# Antibody Fv designs against a Lunatimonas HPt domain-containing protein

The starting design is an antibody Fv that lies across the helices of an HPt domain-containing protein from Lunatimonas. All structures and binding outcomes here are computer predictions, not measurements.

Target sequence: MESIGRHIDYDKVEEMVEGDEEFRTQLFQAIQVAIRELQDTYAKGIMLKDMDMIRQARHKIKPTLFLFGLETLNRTLSDGKRLMSAGGMDQDFSDHLRSFMGVINELQEELEKFV

Starting design: VH: QVQLQESGPGLVAPSQSLSITCTVSGFSLSDKTVNWVRQPPGKGLEWLGMINLRGIATYNSALKSRLSISKDNSKSQVFLKMNSLHTDDTARYYCARLSGDYLDYWGQGTTVTVSS VL: DIVLTQSPASLSASVGETVTITCRASGNIGLYLAWYQQKQGKSPQLLVYYAFLLEDGVPSRFSGSGSGTQYSLKINSLQPDDFGSYYCQHHDNGTTFGGGTKLEIK

Backbone model:
Amino acid sequence: MESIGRHIDYDKVEEMVEGDEEFRTQLFQAIQVAIRELQDTYAKGIMLKDMDMIRQARHKIKPTLFLFGLETLNRTLSDGKRLMSAGGMDQDFSDHLRSFMGVINELQEELEKFV
Amino acid sequence: QVQLQESGPGLVAPSQSLSITCTVSGFSLSDKTVNWVRQPPGKGLEWLGMINLRGIATYNSALKSRLSISKDNSKSQVFLKMNSLHTDDTARYYCARLSGDYLDYWGQGTTVTVSS
Amino acid sequence: DIVLTQSPASLSASVGETVTITCRASGNIGLYLAWYQQKQGKSPQLLVYYAFLLEDGVPSRFSGSGSGTQYSLKINSLQPDDFGSYYCQHHDNGTTFGGGTKLEIK
């Protein structure tokens, strides 16, 4: 019963690794790589107004969101999807990008504690 | 509100050691990496090193043999020590907070002059 | 190791002009480039992060662009407060700075 990573559901992590410390480290390193790739592709997609790039980024991160319970990041990406669906790509996404980068930075700092 | 403030000796003789303290407020050293950067008079910025939230230090490879960075989380202080000073080490020394990949808050800097 | 090369090293311009400062990376650094402003006698201040996002409080007449190895900082309609030095920066388990660009009033 626990808490309390701001972003990571540690119960889900432990269910997956079952006490295997080498596997735990490998999982956290894999999350770091996936988050960096998301950061690169999603932000670039918005800057270039490239919806295919944005969709690819969202699709690629979905297993990571689910397996590690990344609820805040999932909500942030869902908010972006709703904005883009409602108003298209010809909007100012600066506030959304600042929010997204903030969530990414917090998650990266949380991961850094375990690697 | 985030603040960083450097405190150092001002004037130091060659071959001696430099010790500078960075005191932070508005954030915890267990959550953020802090960097050291110096600037010789009239010149550009030179990165010296950093200490991450776990207390692991990383150094500029050209200066690594003379540098030591440590911290005390309970005092909100980061420490820079540089040995075997030369007059070329005369500079303004800054500490700065890393957020993501960028230095979002800087101290005012402290000037250190290395002279006989 | 990544080397950042800024140009020009110095630049003279008048209030109201538009200027562009460039930063070239020795290898692909993607969007991981920042710009800092340093006014004389002051600490550097973050202007732009992730190549194009303005730090909070930075006027919209500043803009960053670029990706890969070529980056620019554009300053429209120069104000007296904009004169000083500008540095690009990259971080990857350590930090490197460009050599700087001094922007002086003509």

H: and L: mark the binder's heavy and light chains, and target residues have no prefix. Numbering is sequential along each chain.

The heavy chain supplies salt bridges from H:D31 to K113, H:K32 to E109 and H:D101 to R36. The light chain sets aromatic and aliphatic side chains against A43, M47, L97 and M101. Each design mutates the parent sequence, meaning the best so far.

## The C-terminal stretch and CDR-L2

The first design combines H:K32→R, H:L53→Y and L:L54→E. In the parent sequence, H:K32 pairs with E109, H:L53 rests against E112 and K113, and the L:L54 backbone hydrogen-bonds to R98. Predicted binding is far weaker. The Fv cannot be placed reliably, so contacts offer no explanation.

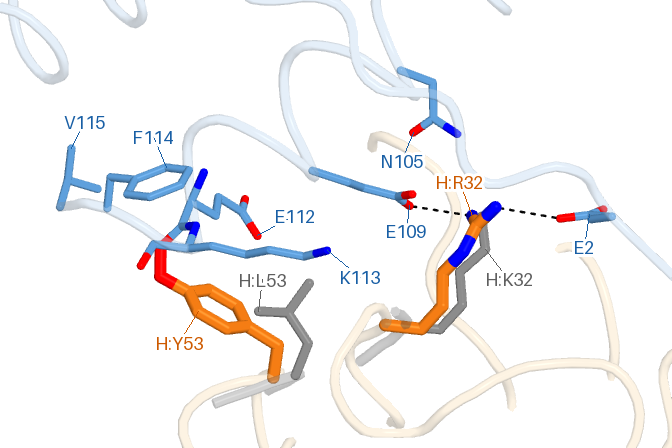
H:L53→Y and H:K32→R near E109, E112 and K113, with old side chains gray, new ones orange and target residues blue. These views use one predicted model apiece and draw its polar contacts as dashes; some don't hold up in repeat predictions, and the text doesn't count them.

H:K32→Q changes the partner of E109, while H:R54→F replaces an arginine that touches K113 and hydrogen-bonds to the V115 backbone. Computed binding drops sharply, and no dependable pose emerges. Losing positive charge near E109 and E112 is a possible cause.

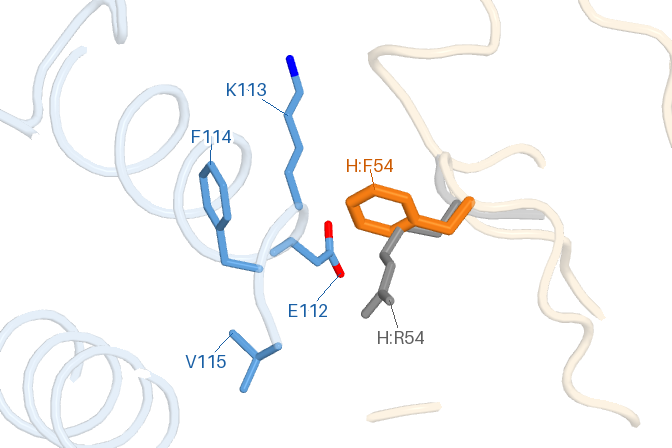
H:R54→F, overlaid on the parent pose beside K113 and V115.

The next design carries L:Y50→V and L:L53→F. The tyrosine hydrogen-bonds to Q39 and N105 and covers M101, and the leucine meets L97. The modelled interaction gets much weaker, with the Fv's placement uncertain. Shrinking one side chain while enlarging its neighbour may spoil the loop's fit.

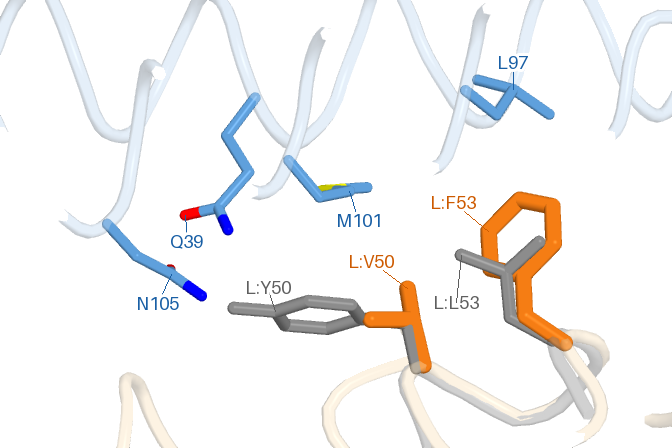
L:Y50→V and L:L53→F, overlaid on the parent pose near Q39, L97, M101 and N105.

## CDR-L1 and the helix from R36 to M47

H:S99→T alters a serine that grazes N105, and L:L31→E replaces a leucine lying against A43. Predicted binding is stronger, and both mutations enter the parent sequence. L:E31 forms a salt bridge with K44 and touches M47, while H:T99 only brushes N105 and E109. Elsewhere, H:Y102 gains a hydrogen bond to N105 and L:Y50 reaches A43. The charge pair or a better-seated CDR-H3 could account for the gain.

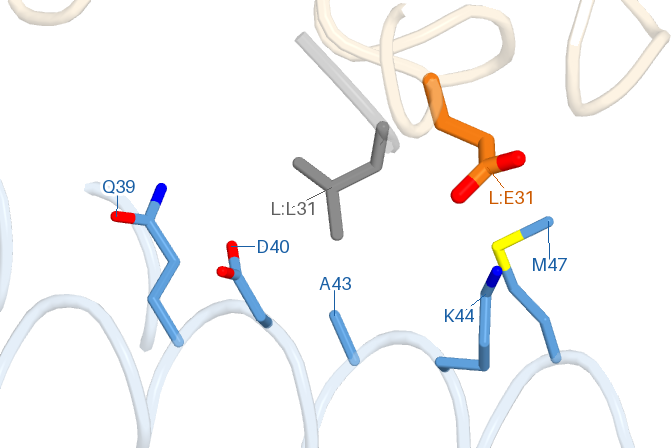
L:L31→E beside A43, K44 and M47.

L:Y32→R comes with L:L53→V. The tyrosine lies along R36, Q39 and D40, hydrogen-bonding to D40, and the leucine contacts L97. Computed binding goes up, so both are carried forward. L:R32 makes a salt bridge with D40 and a hydrogen bond to Q39, which probably outweigh its closeness to the positive R36. L:V53 still meets L97. H:T99 settles against N105, L:Y49 reaches M101 and L:Y50 bonds to D40, though H:R54 loses its packing against V115.

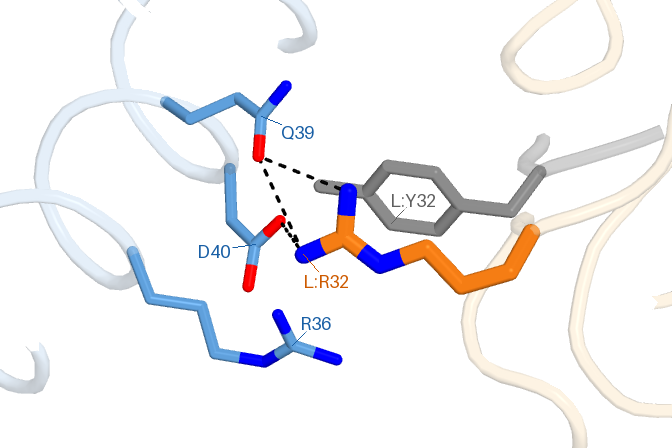
L:Y32→R among R36, Q39 and D40.

L:R32→Y exchanges the arginine paired with D40, and L:E55→A trims a glutamate at the fringe of R98. The modelled interaction becomes far weaker. L:Y32 touches R36 and hydrogen-bonds to D40, and L:A55 remains marginal. The lost salt bridge probably contributes, perhaps along with lost longer-range attraction to R98.

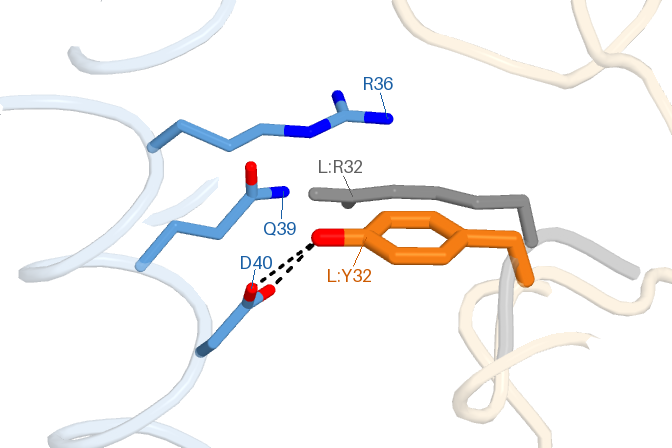
L:R32→Y facing R36, Q39 and D40.

Another design pairs L:R32→Y with L:E31→L, changing the partners of D40 and K44 respectively. Computed binding goes down. L:L31 touches M47, L:Y32 hydrogen-bonds to D40 and L:Y50 picks up Q39, which apparently does not make up for the salt bridges.

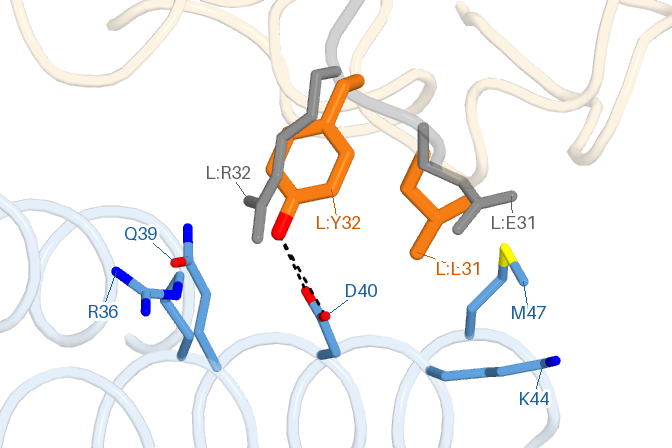
L:R32→Y and L:E31→L near R36, D40, K44 and M47.

## The L97 and M101 patch and the flanking charges

L:Y50→I replaces a ring that bonds to D40 and contacts A43 and M101, while L:V53→L lengthens a side chain on L97. Predicted binding is about the same, and the parent sequence stays. L:I50 covers L97 and M101, L:L53 spans S94, L97 and R98, and L:E31 leans on K44. Broader packing seems to offset the lost hydrogen bond.

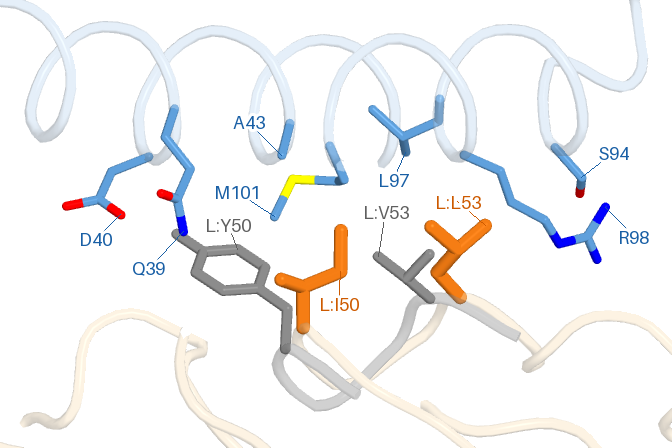
L:Y50→I and L:V53→L beside S94, L97, R98 and M101.

The next design joins L:R32→Y, L:Y50→I and L:E55→A, changing both residues bonded to D40 and the one skimming R98. Computed binding falls steeply. There is no trustworthy pose, but both designs combining L:Y32 with L:A55 fare badly, which casts suspicion on that pairing.

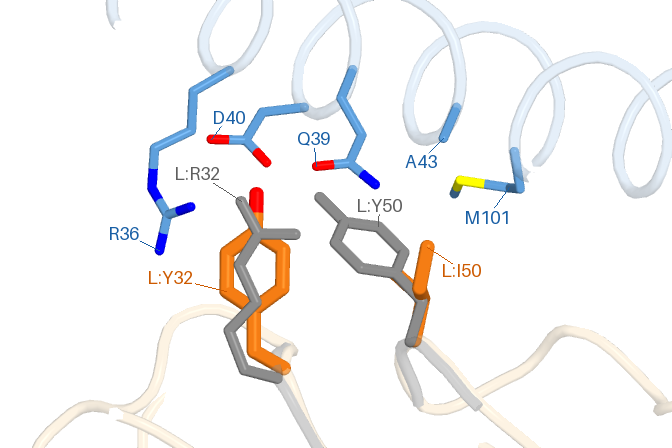
L:R32→Y and L:Y50→I, overlaid on the parent pose near R36, D40 and M101.

On the heavy chain, H:K32→M, H:L53→Q and H:Y102→S replace the residues that pair with E109, cover E112 and K113, and hydrogen-bond to N105. Predicted binding is much weaker. The Fv shifts, and none of the new residues keeps a consistent contact, suggesting that the originals together help anchor it.

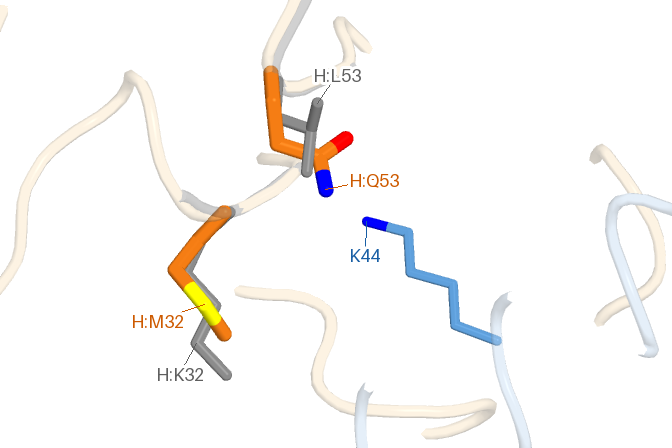
H:L53→Q and H:K32→M, with K44 drawn and the parent binder overlaid on the new pose.

L:E31→L, L:R32→Y and L:Y50→I together replace the side chains bonded to K44 and D40. The modelled interaction holds roughly level, and the mutations are not kept. L:L31 spreads over A43, K44 and M47, L:Y32 hydrogen-bonds to D40, and L:I50 sits on M101. The same design without L:Y50→I loses ground, so isoleucine appears helpful here, perhaps by letting L:L31 pack more fully.

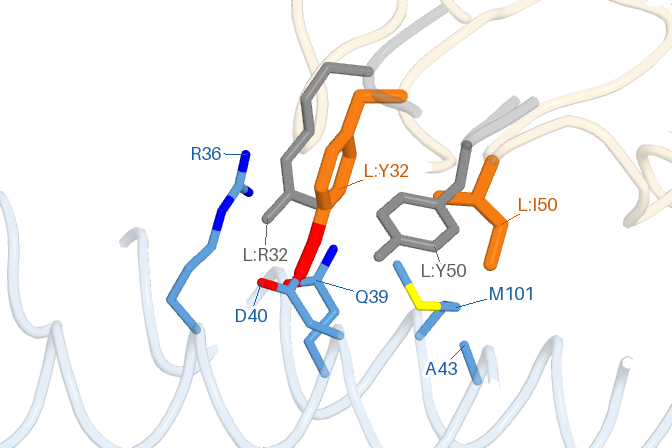
L:R32→Y and L:Y50→I beside R36, D40, A43 and M101.

## Around M47, R98 and N105

L:F52→H alters a ring that bridges A43, M47 and L97, and L:L54→S alters the residue whose backbone bonds to R98. Predicted binding weakens. The backbone bond survives, but L:H52 retains only M47, and the salt bridge from L:E31 to K44 disappears. A smaller, more polar ring probably suits this nonpolar patch less well.

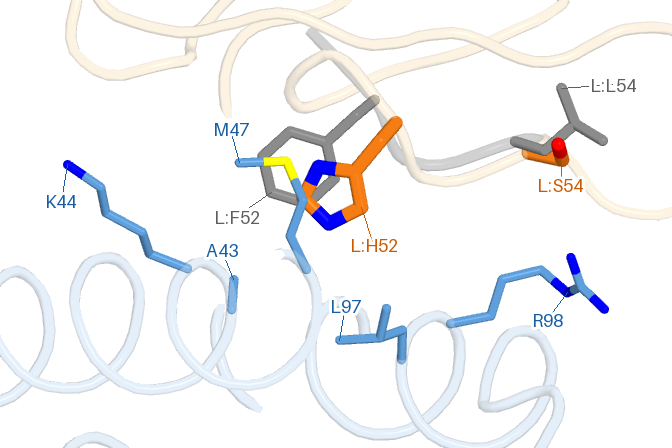
L:F52→H and L:L54→S near A43, M47, L97 and R98.

L:F52→W enlarges the same bridging ring, alongside L:R32→Y opposite D40. The modelled interaction gets weaker. Tryptophan reaches the same residues as phenylalanine, while tyrosine hydrogen-bonds to D40. The missing salt bridge may be enough to explain this, leaving tryptophan's own effect unclear.

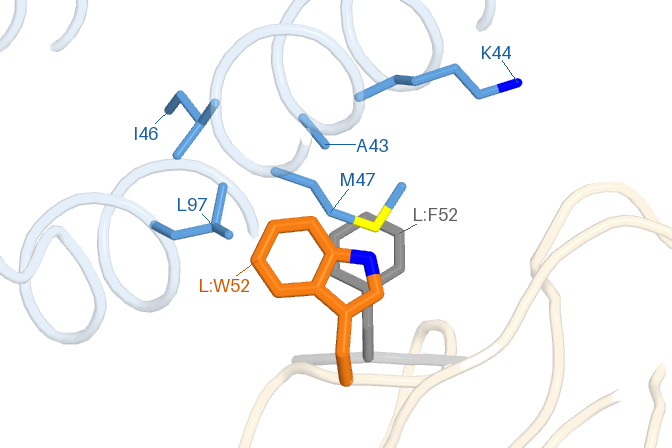
L:F52→W against A43, M47 and L97.

H:T99→Y replaces the threonine on N105, and L:F52→N replaces the ring on A43, M47 and L97. Computed binding goes far down. H:Y99 touches N105 and E109 and hydrogen-bonds to E106 and the G102 backbone, whereas L:N52 keeps only M47. Lost nonpolar packing plausibly outweighs the added bonds, though the bulky tyrosine may carry its own cost.

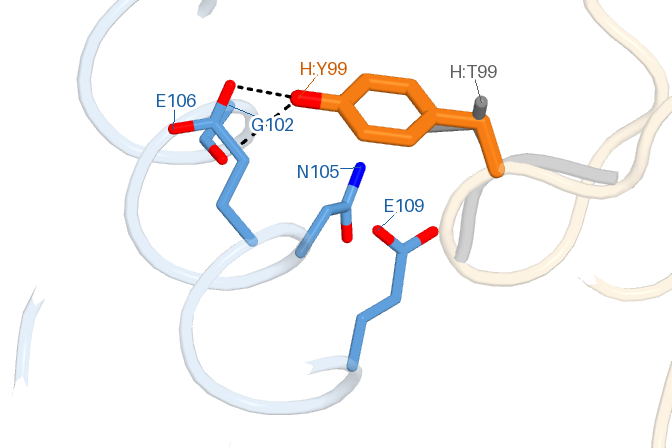
H:T99→Y among G102, N105, E106 and E109.

H:T99→V, L:L54→I and L:E55→Q change residues that respectively touch N105, bond to R98 through the backbone, and graze R98. Predicted binding is essentially unchanged, and the parent sequence stays. All these contacts persist, suggesting that neither the threonine hydroxyl nor the glutamate charge is essential.

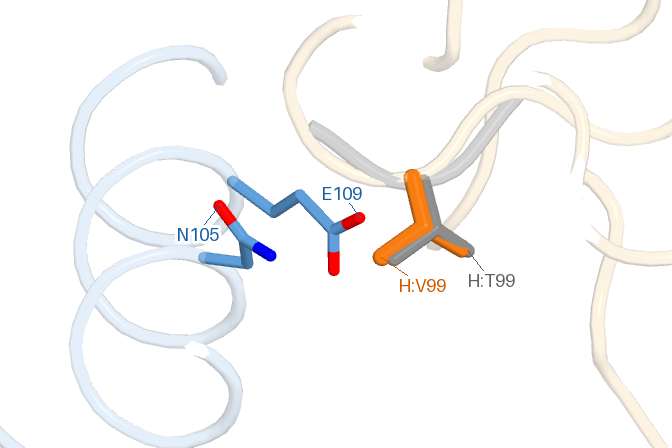
H:T99→V next to N105 and E109.

Another design combines L:E31→L, L:Y50→I and L:V53→L. The glutamate pairs with K44, the tyrosine meets D40, A43 and M101, and the valine touches L97. The modelled interaction gets stronger, and all three mutations are kept. L:L31 covers A43, K44 and M47, L:I50 covers L97 and M101, and L:L53 spans S94, L97 and R98. The latter two mutations alone are neutral, so L:E31→L makes the difference in this setting, probably by completing a continuous nonpolar surface.

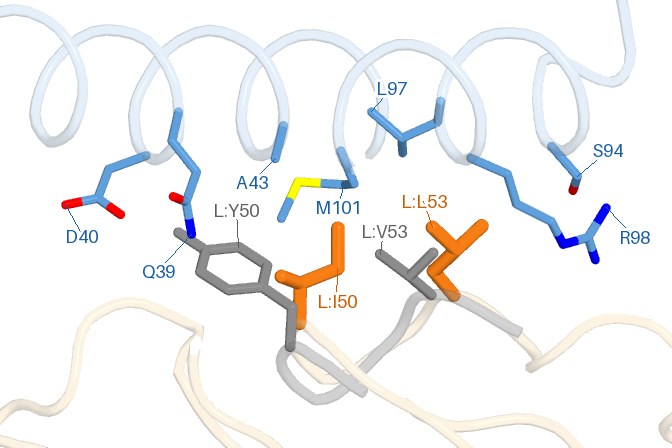
L:Y50→I and L:V53→L near A43, S94, L97, R98 and M101.

## The whole interface

This last design is the best overall, with far stronger predicted binding than the start. Its net mutations are H:S99→T, L:Y32→R and L:Y50→I, since L:L31 and L:L53 have reverted.

Final design: VH: QVQLQESGPGLVAPSQSLSITCTVSGFSLSDKTVNWVRQPPGKGLEWLGMINLRGIATYNSALKSRLSISKDNSKSQVFLKMNSLHTDDTARYYCARLTGDYLDYWGQGTTVTVSS VL: DIVLTQSPASLSASVGETVTITCRASGNIGLRLAWYQQKQGKSPQLLVYIAFLLEDGVPSRFSGSGSGTQYSLKINSLQPDDFGSYYCQHHDNGTTFGGGTKLEIK

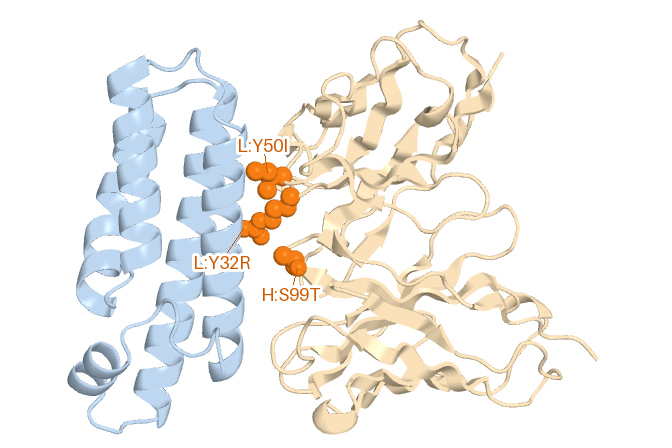
The final complex, with the target pale blue, the binder pale orange and side chains that differ from the start as orange spheres.

The predictions favor a nonpolar light-chain surface over A43, M47, L97 and M101, built from aliphatic L:L31, L:I50 and L:L53 around aromatic L:F52. These positions are best judged together, since the value of one appears to depend on its neighbours. L:L54 contributes through its backbone and accepts isoleucine.

Around that patch, the predictions favor complementary charges: L:R32 with D40, alongside the retained H:K32 with E109. H:D31 and H:D101 also form salt bridges, though neither is ever varied. H:L53 and H:R54 cover the C-terminal stretch, while N105 takes a hydrogen bond from H:Y102 and contact from a small branched residue such as H:T99.

Changes to avoid are polar replacements for L:F52, replacing H:K32 together with its CDR-H2 neighbours, and giving up L:R32, especially alongside L:E55→A. Each caution rests on designs with several mutations, so it is firmer for the combination than for any single change.